Client: The target is a PHR domain-containing protein from Folsomia candida, and the binder is a 65-residue minibinder. Which surface of the target does the binder cover? Here are the two starting sequences.

Target: MNNGILKLKDKERTFSRGTVKKDAFRGFGGVTHRIRMKVNRRIGLTRLGFLGPHEANGYYEVTIVIETVPDWRIVLDHKKIGVYAKKGEMFYIEFDGVFTLEANKYYSIGFMLNGPKTGVLELKNWRSVIQVEDNSTVFYFLLGSRQLAELKYVLLDK
Starting binder: NSVEAMRKFKKDFVFFMPDMTREDLEEDLEMLEELLEHIPDDSPDNREIKAIIREMIEEVEERLQ

Computed backbone of the complex, before any changes:
Amino acid sequence: MNNGILKLKDKERTFSRGTVKKDAFRGFGGVTHRIRMKVNRRIGLTRLGFLGPHEANGYYEVTIVIETVPDWRIVLDHKKIGVYAKKGEMFYIEFDGVFTLEANKYYSIGFMLNGPKTGVLELKNWRSVIQVEDNSTVFYFLLGSRQLAELKYVLLDK
Amino acid sequence: NSVEAMRKFKKDFVFFMPDMTREDLEEDLEMLEELLEHIPDDSPDNREIKAIIREMIEEVEERLQ
């Protein structure tokens, strides 16, 4: 059983990227957009958070592909997940259980959001490149997209 | 420290640039220019961080040619 005994007693944590850019909207459908990242600890992703539609409530068909890099081995592939999102609100794709990221290994988080234009991130603060949550957990993001505003996760090691 | 963090970011960014599409690079360029615009020239650390970002912009522009 792949990591079947998870210690879910740890509180879910949120890593946030950037801030919402005022009056900017973009479509993220039709192609897969990719953000390359690593984290300095072993974690379990519980949810991916995306900025939602601006003008009205909207429906998205979401595809998620997570790959190890640079060898491009697919480790998760979720296709055509239907999500209804309220105007101006974030929406989340939840994993069944957790998706494990190994420490200091780069992953590509790919997404395609087929649906209405969404808000976009503003990355004025260079600290949106890294974020230290408790001085022991550091996320490293390579640019790539103005989406994927949040990662929700649990710590998996001690 | 902040400068060391930006140097490490540049190293990793440049390493993965060959895997980026033209669209990825155009988006990256826009974001790098936005970051540069909003970092003040108020300390030696900030000036060095801006210099690193300018180097990254040059790398991206060269690849987009």

Consultant: It covers a patch that mixes greasy and positively charged residues. At one end sits the target's Trp126, with Arg127 and Val129 on the same short helix. In the middle, the target's Leu142 and Leu143 lie near Val69, Pro70 and Tyr106. Around them are basic residues: Arg26, Arg36, Lys38 and Arg146. The binder's first two helices do most of the covering. On helix 1, Phe9 meets the target's Val129, Leu142 and Leu143, while Phe16 reaches Arg36, Val69, Pro70, Tyr106 and Leu142. On helix 2, Glu27 and Glu30 form salt bridges with the target's Arg26. Helix 3 adds Ile49 against Trp126. All of this, structures and rankings alike, is computed, and nothing here has been measured in a laboratory.

Client: Trial 1 is A5V/E27L/M31Y/H38I, one edit on helix 1 and three on helix 2. How does it fare?

Consultant: It ranks far lower than the parent sequence, which stays as it is. Binder Ala5 touches the target's Trp126, but Val5 holds no steady contact. Leu27 still touches the target's Arg26 without the salt bridge Glu27 makes. Met31 spans Leu123, Leu143, Gly144, Ser145 and Arg146 on the target; Tyr31 keeps only Leu123. Residue 38 shifts from the target's Lys124 to Leu123. Losing a negative charge beside Arg26 probably hurts, but the four edits can't be separated.

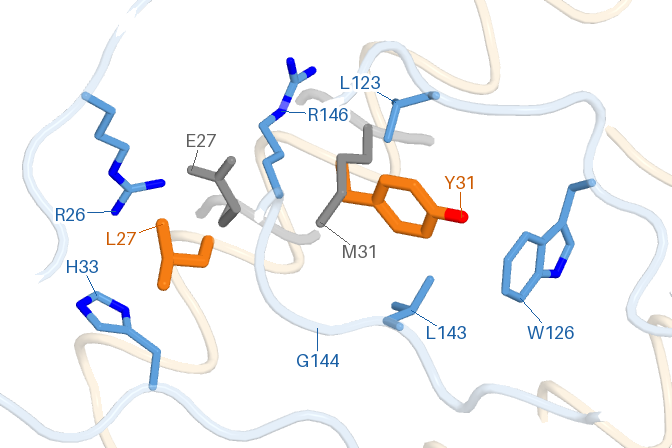
Edits M31Y and E27L, with the old side chains in gray, the new ones in orange, and target residues including Arg26, Leu123 and Arg146 in blue. These views use one predicted model apiece and draw its polar contacts as dashes; the text goes by what most predictions agree on, which may be fewer bonds.

Client: Trial 2 goes back to the same parent with F9L/F16K/E27S/E30F. What is predicted?

Consultant: Far weaker binding, so the parent sequence is kept. The model gives no dependable placement for this variant, and its new contacts can't be read. What is at stake is clear from the parent: two phenylalanines on greasy target residues, and two glutamates in salt bridges, Glu27 with the target's Arg26 and Glu30 with Arg26 and Arg146. Lys16 would put a charge where Phe16 meets mostly nonpolar residues, a likely part of the trouble, though not an isolated one.

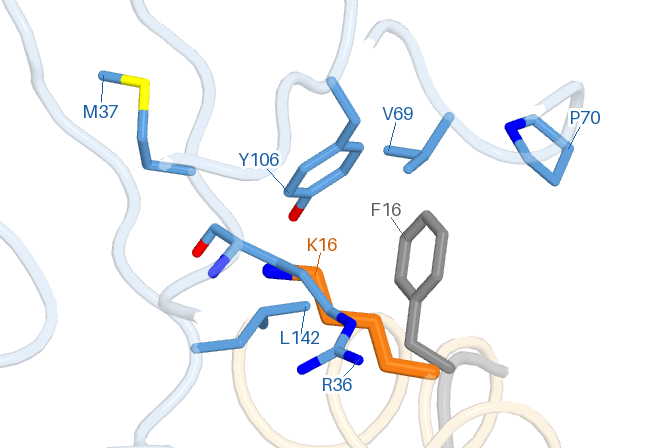
Edit F16K, laid onto the earlier design's pose, near the target's Val69, Pro70, Tyr106 and Leu142.

Client: Trial 3 is F16Q/M20W. Residue 20 sits in the loop after helix 1. Where does this pair land?

Consultant: It ranks lower, though not by the wide margin of the first two trials, and the parent sequence stands. Gln16 still touches the target's Val69, Tyr106 and Leu142 but loses Arg36 and Pro70. Trp20 gains contact with the target's Arg36 and Leu142, where Met20 had only a slight touch on Arg36. The added tryptophan surface doesn't rescue the pair. A polar Gln is probably a poorer match than Phe for this greasy spot.

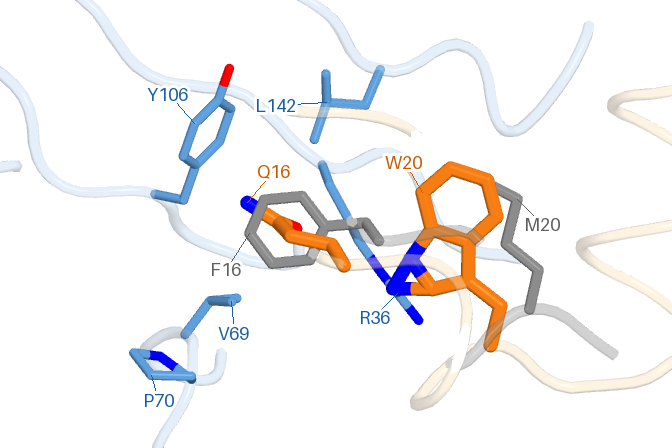
Edits F16Q and M20W beside the target's Arg36, Pro70, Tyr106 and Leu142.

Client: Trial 4 is F9A/F13V/F16W/E34V, with three of the edits along helix 1. Does the parent change?

Consultant: No; the variant is predicted to bind far more weakly. Again the model can't place it reliably, so nothing can be said about how Trp16 sits. In the parent, Phe9 covers the target's Val129, Leu142 and Leu143, and Phe13 lightly touches the same two leucines. Ala9 and Val13 are both much smaller, which likely leaves that greasy surface less well covered. The share owed to each edit is unknown.

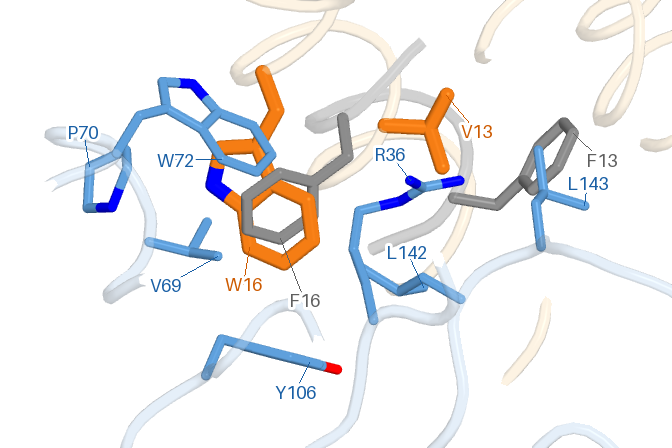
Edits F16W and F13V near the target's Trp72, Tyr106, Leu142 and Leu143.

Client: Trial 5 is a single edit, M31T, in the middle of helix 2. What happens?

Consultant: This one ranks higher and becomes the parent sequence. Because the edit stands alone, the gain belongs to it. The contacts don't explain it, however. Met31 touches five target residues, from Leu123 to Arg146, while Thr31 keeps only Leu123. Nearby, binder Glu27 loses its salt bridge with the target's Arg26 and gains a hydrogen bond to Ser145. On paper that looks like less contact, not more.

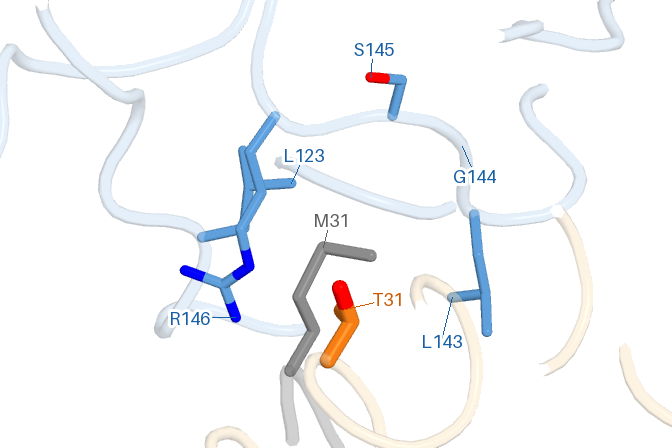
Edit M31T next to the target's Leu123, Leu143, Gly144, Ser145 and Arg146.

Client: With Thr31 in place, trial 6 is D19E, at the end of helix 1. Is a longer acid any different?

Consultant: Hardly; it ranks level with the parent sequence, which is retained. Asp19 makes a hydrogen bond from its backbone to the target's Arg36, and it also bonds to and touches Trp72. Glu19 does all of the same. The charge is unchanged and so are the contacts, which fits the flat result.

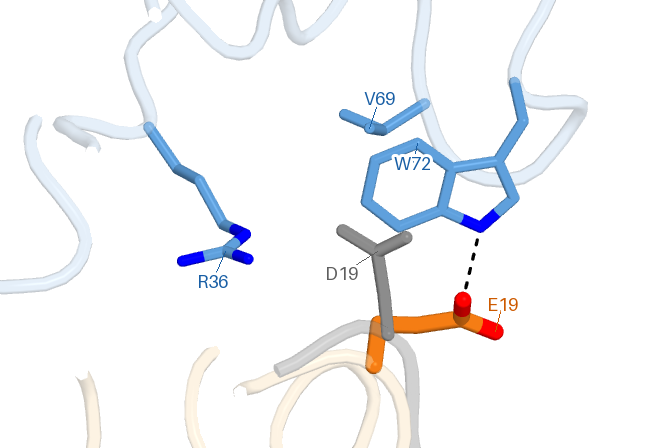
Edit D19E beside the target's Arg36, Val69 and Trp72.

Client: Trial 7 is A5I/I53F, one edit on helix 1 and one on helix 3. How does it rank?

Consultant: Higher, and both edits are carried forward. Ala5 only grazes the target's Ile130, whereas Ile5 lies against Trp126 and Gln131. Ile53 has no steady contact, and Phe53 reaches Trp126. Larger greasy side chains probably cover the exposed tryptophan better. The two edits arrive together, so the gain is shared between them.

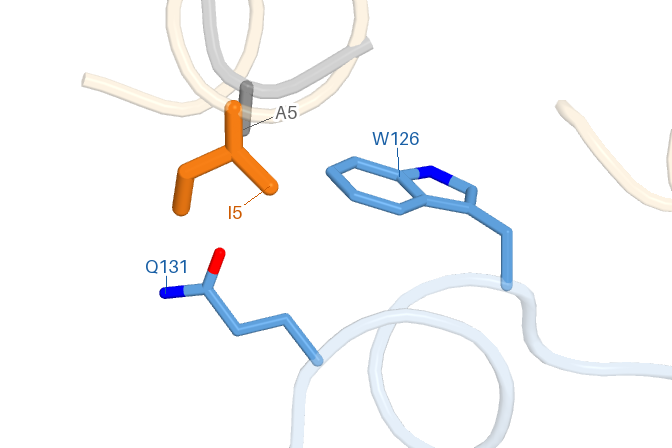
Edit A5I against the target's Trp126 and Gln131.

Client: On that new parent, trial 8 is E23H, near the start of helix 2. What does it do?

Consultant: It makes no real difference to the ranking, and the parent sequence keeps Glu23. Glu23 touches the target's Val31. His23 does too, and adds contact and a hydrogen bond with the target's His33. That extra bond brings no predicted benefit, perhaps because it lies at the edge of the interface.

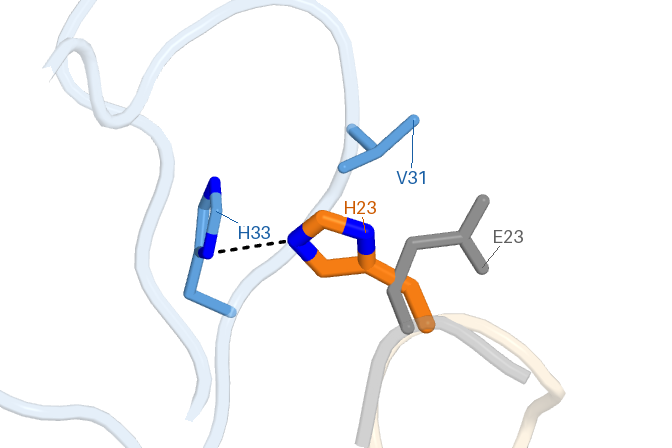
Edit E23H near the target's Val31 and His33.

Client: Trial 9 is D12A/F16H/D28Q/E34Q, spread over helices 1 and 2. And the outcome?

Consultant: Predicted binding is far weaker, and the parent sequence is unchanged. Asp12 has a hydrogen bond to the target's Tyr106; Ala12 can't make one and only grazes that residue. His16 keeps Tyr106 and Leu142 but gives up Val69 and Pro70. Gln28 preserves the bond to the backbone of the target's Gly144, while Gln34 loses the salt bridge to Arg146. The lost polar and greasy contacts plausibly add up, with no way to rank them.

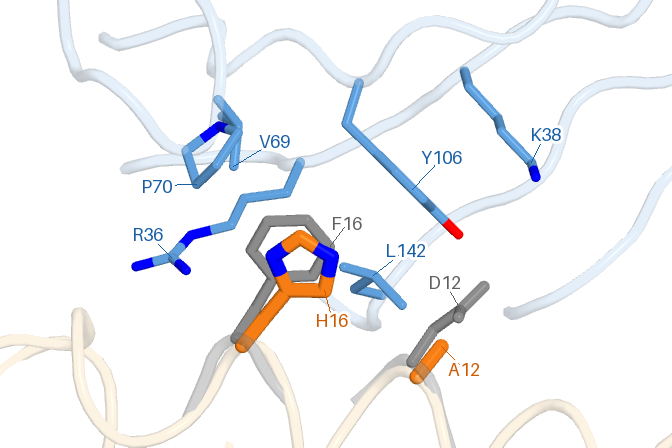
Edits F16H and D12A near the target's Lys38, Val69, Pro70 and Tyr106.

Client: Trial 10 is S2D, at the very start of helix 1. Does a negative charge matter there?

Consultant: Not noticeably; it ranks about even with the parent sequence, which keeps Ser2. Both residues touch the target's Trp126, and Asp2 adds a salt bridge with Arg127. The opposite charges suit each other, yet the prediction gives no credit for it, and the contacts don't say why.

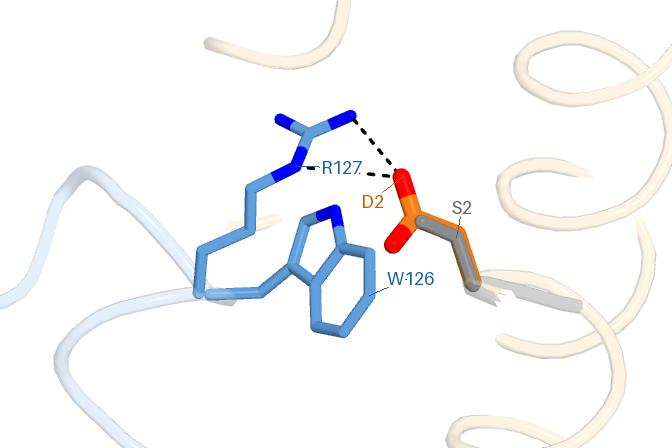
Edit S2D beside the target's Trp126 and Arg127.

Client: Trial 11 is D19T/D24E/E34N/H38G, from the end of helix 1 through helix 2. What is predicted?

Consultant: Tighter binding, so all four edits join the parent sequence. Thr19 keeps the backbone hydrogen bond to the target's Arg36, adds another bond to that residue, and touches Pro70 as well as Trp72. Glu24 holds the same salt bridge to Arg36 as Asp24. Asn34 gives up a salt bridge with the target's Arg146 but also removes a negative charge close to Glu122, and Gly38 lets go of Lys124. Relief of that repulsion may help, but no single edit can claim the gain.

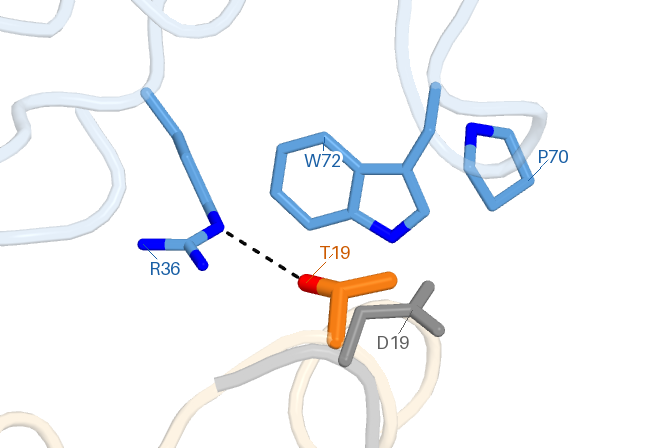
Edit D19T near the target's Arg36, Pro70 and Trp72.

Client: Trial 12 is F9V on its own, on helix 1. How does the smaller side chain do?

Consultant: It ranks lower, and Phe9 stays in the parent sequence. Phe9 touches the target's Ile130, Leu142 and Leu143; Val9 keeps only Ile130. With a single edit, the loss can be traced to this position. Val is probably too small to cover the two leucines.

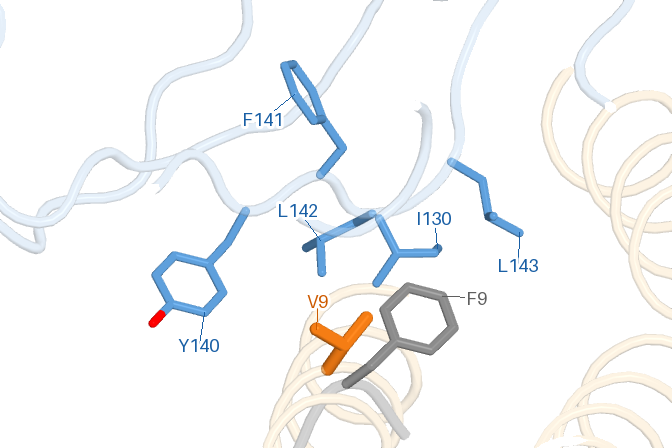
Edit F9V near the target's Ile130, Leu142 and Leu143.

Client: Trial 13 is M6F/E27Q/D28E/I39V. Several of these are close relatives of the originals. Does that keep the ranking up?

Consultant: It doesn't: the variant ranks far lower, and the parent sequence holds. Gln27 loses the salt bridge with the target's Arg26 and the hydrogen bonds to Arg146, bonding to the backbone of Gly144 instead. Glu28 and Val39 keep their predecessors' contacts, and Phe6 keeps Trp126 but not Ile130. The missing charge at position 27 is a reasonable suspect, no more than that.

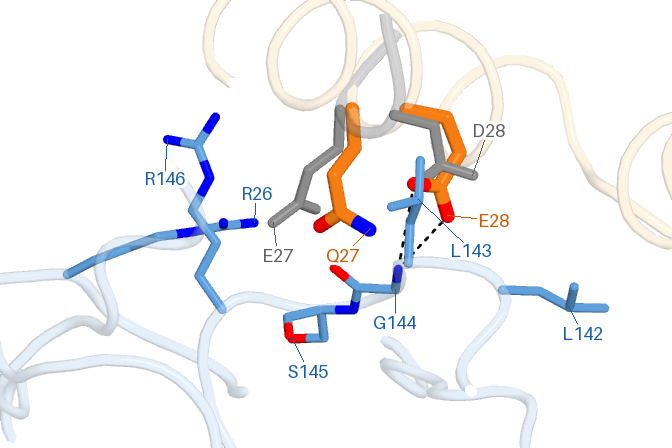
Edits E27Q and D28E near the target's Arg26, Gly144 and Arg146.

Client: Trial 14 is I5L/D12Y, both on helix 1. Where does it come out?

Consultant: Far below the parent sequence, which is kept. Leu5 touches the target's Trp126 as well as Gln131, so its contacts look no poorer than those of Ile5. Tyr12 loses the hydrogen bond to the target's Tyr106 and only skims Lys38, Tyr106 and Leu142. Replacing a compact acid with a bulky aromatic ring may disturb the fit, but the trial doesn't separate the two edits.

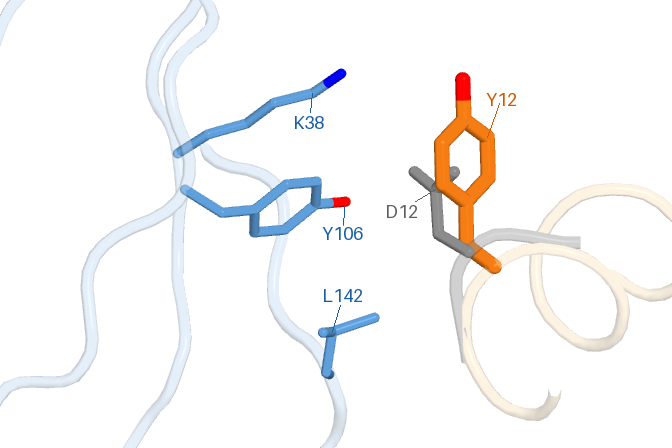
Edit D12Y beside the target's Lys38, Tyr106 and Leu142.

Client: Trial 15 is D28P/I49A, on helices 2 and 3. What does the prediction say?

Consultant: Much weaker binding, with the parent sequence left in place. Pro28 still touches the target's Leu143 and Gly144 but loses the hydrogen bond from the Asp28 side chain to the backbone of Gly144. Ala49 no longer reaches Trp126, as Ile49 does. Proline also tends to disrupt a helix, which could matter at position 28. Either edit might carry the damage.

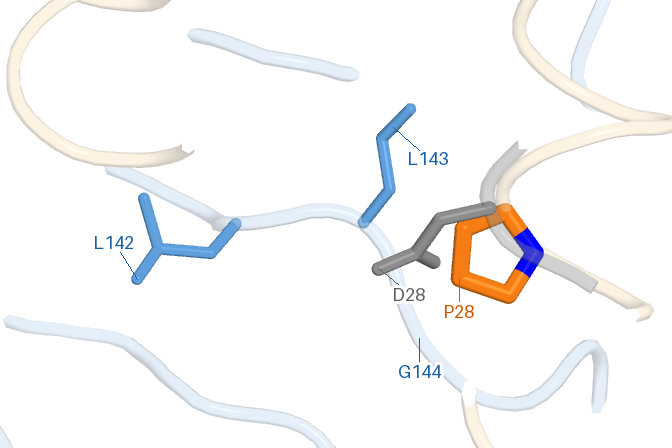
Edit D28P near the target's Leu142, Leu143 and Gly144.

Client: Trial 16 is T31I/I39Q, so position 31 becomes greasy again. How does it fare?

Consultant: It ranks lower, and the parent sequence keeps Thr31 and Ile39. Ile31 touches more of the target, adding Ser145 and Arg146 to Leu123 and Leu143, but it can't make the hydrogen bond that Thr31 has with Arg146. Gln39 only brushes Trp126, where Ile39 sits firmly. A polar side chain is probably a weaker partner for that tryptophan, though the blame may be shared.

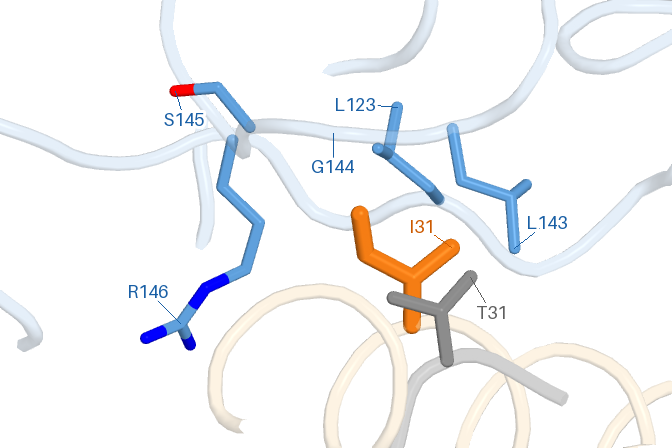
Edit T31I near the target's Leu123, Leu143, Ser145 and Arg146.

Client: Trial 17 is E24D/E27D/L32Y/I49S. Is the shorter acid good enough at 24 and 27?

Consultant: The set as a whole is predicted to bind far more weakly, so the parent sequence stays. Asp24 keeps its salt bridge with the target's Arg36, and Asp27 keeps the one with Arg26 but loses the hydrogen bonds to Arg146. Tyr32 only grazes Leu143, and Ser49 has no steady contact with Trp126. Asp is shorter than Glu, which may explain the lost bonds at 27; the overall drop has several possible sources.

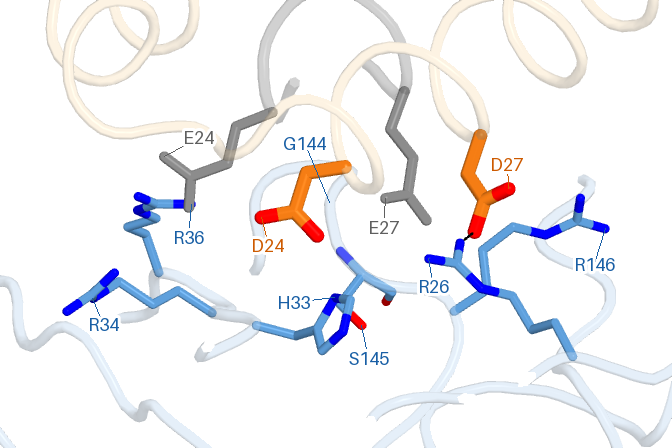
Edits E27D and E24D near the target's Arg26, Arg36, Gly144 and Arg146.

Client: Which design is the overall best, then?

Consultant: The parent sequence set by trial 11, which ranks far higher than the starting design. It carries A5I, D19T, D24E, M31T, E34N, H38G and I53F.

Final binder: NSVEIMRKFKKDFVFFMPTMTREELEEDLETLENLLEGIPDDSPDNREIKAIFREMIEEVEERLQ

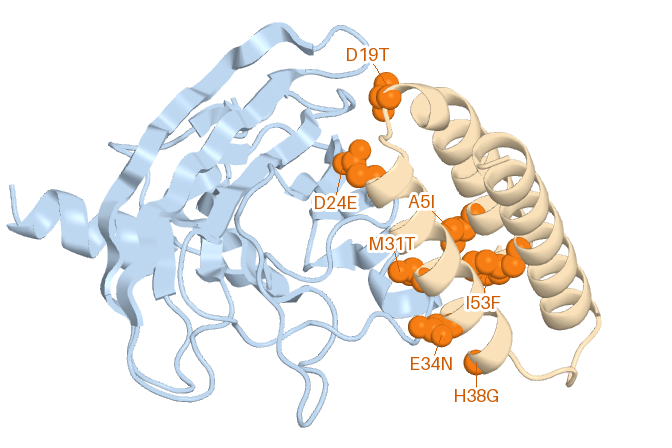
The whole final complex, with the target pale blue, the binder pale orange, and the side chains that differ from the start as orange spheres.

Client: What does this target want from a binder?

Consultant: The predictions favor a large aromatic at binder position 9, against the target's Ile130, Leu142 and Leu143; F9V alone ranks lower. They also favor Phe16 against Val69, Pro70, Tyr106 and Leu142. Lys, Gln, Trp and His all rank lower there, though always alongside other edits.

Around the target's Trp126, greasy side chains look best: Ile5, Ile39, Ile49 and Phe53. Avoid shrinking position 49 or making it polar, with the caution that neither change was tried alone.

Near the basic residues, keep Glu27 for Arg26 and Arg146, and an acid at 24 for Arg36. Asp12, bonded to Tyr106, and Asp28, bonded to the backbone of Gly144, are also worth keeping. Every set that changes 12, 27 or 28 ranks far lower, but none isolates the position.

Thr31 is the clearest small-residue gain, since M31T wins alone. Thr19 is promising but came in a group. Positions 2 and 23 tolerate change, and extra polar contacts there bring no predicted gain. More contact is not always better, as position 31 shows.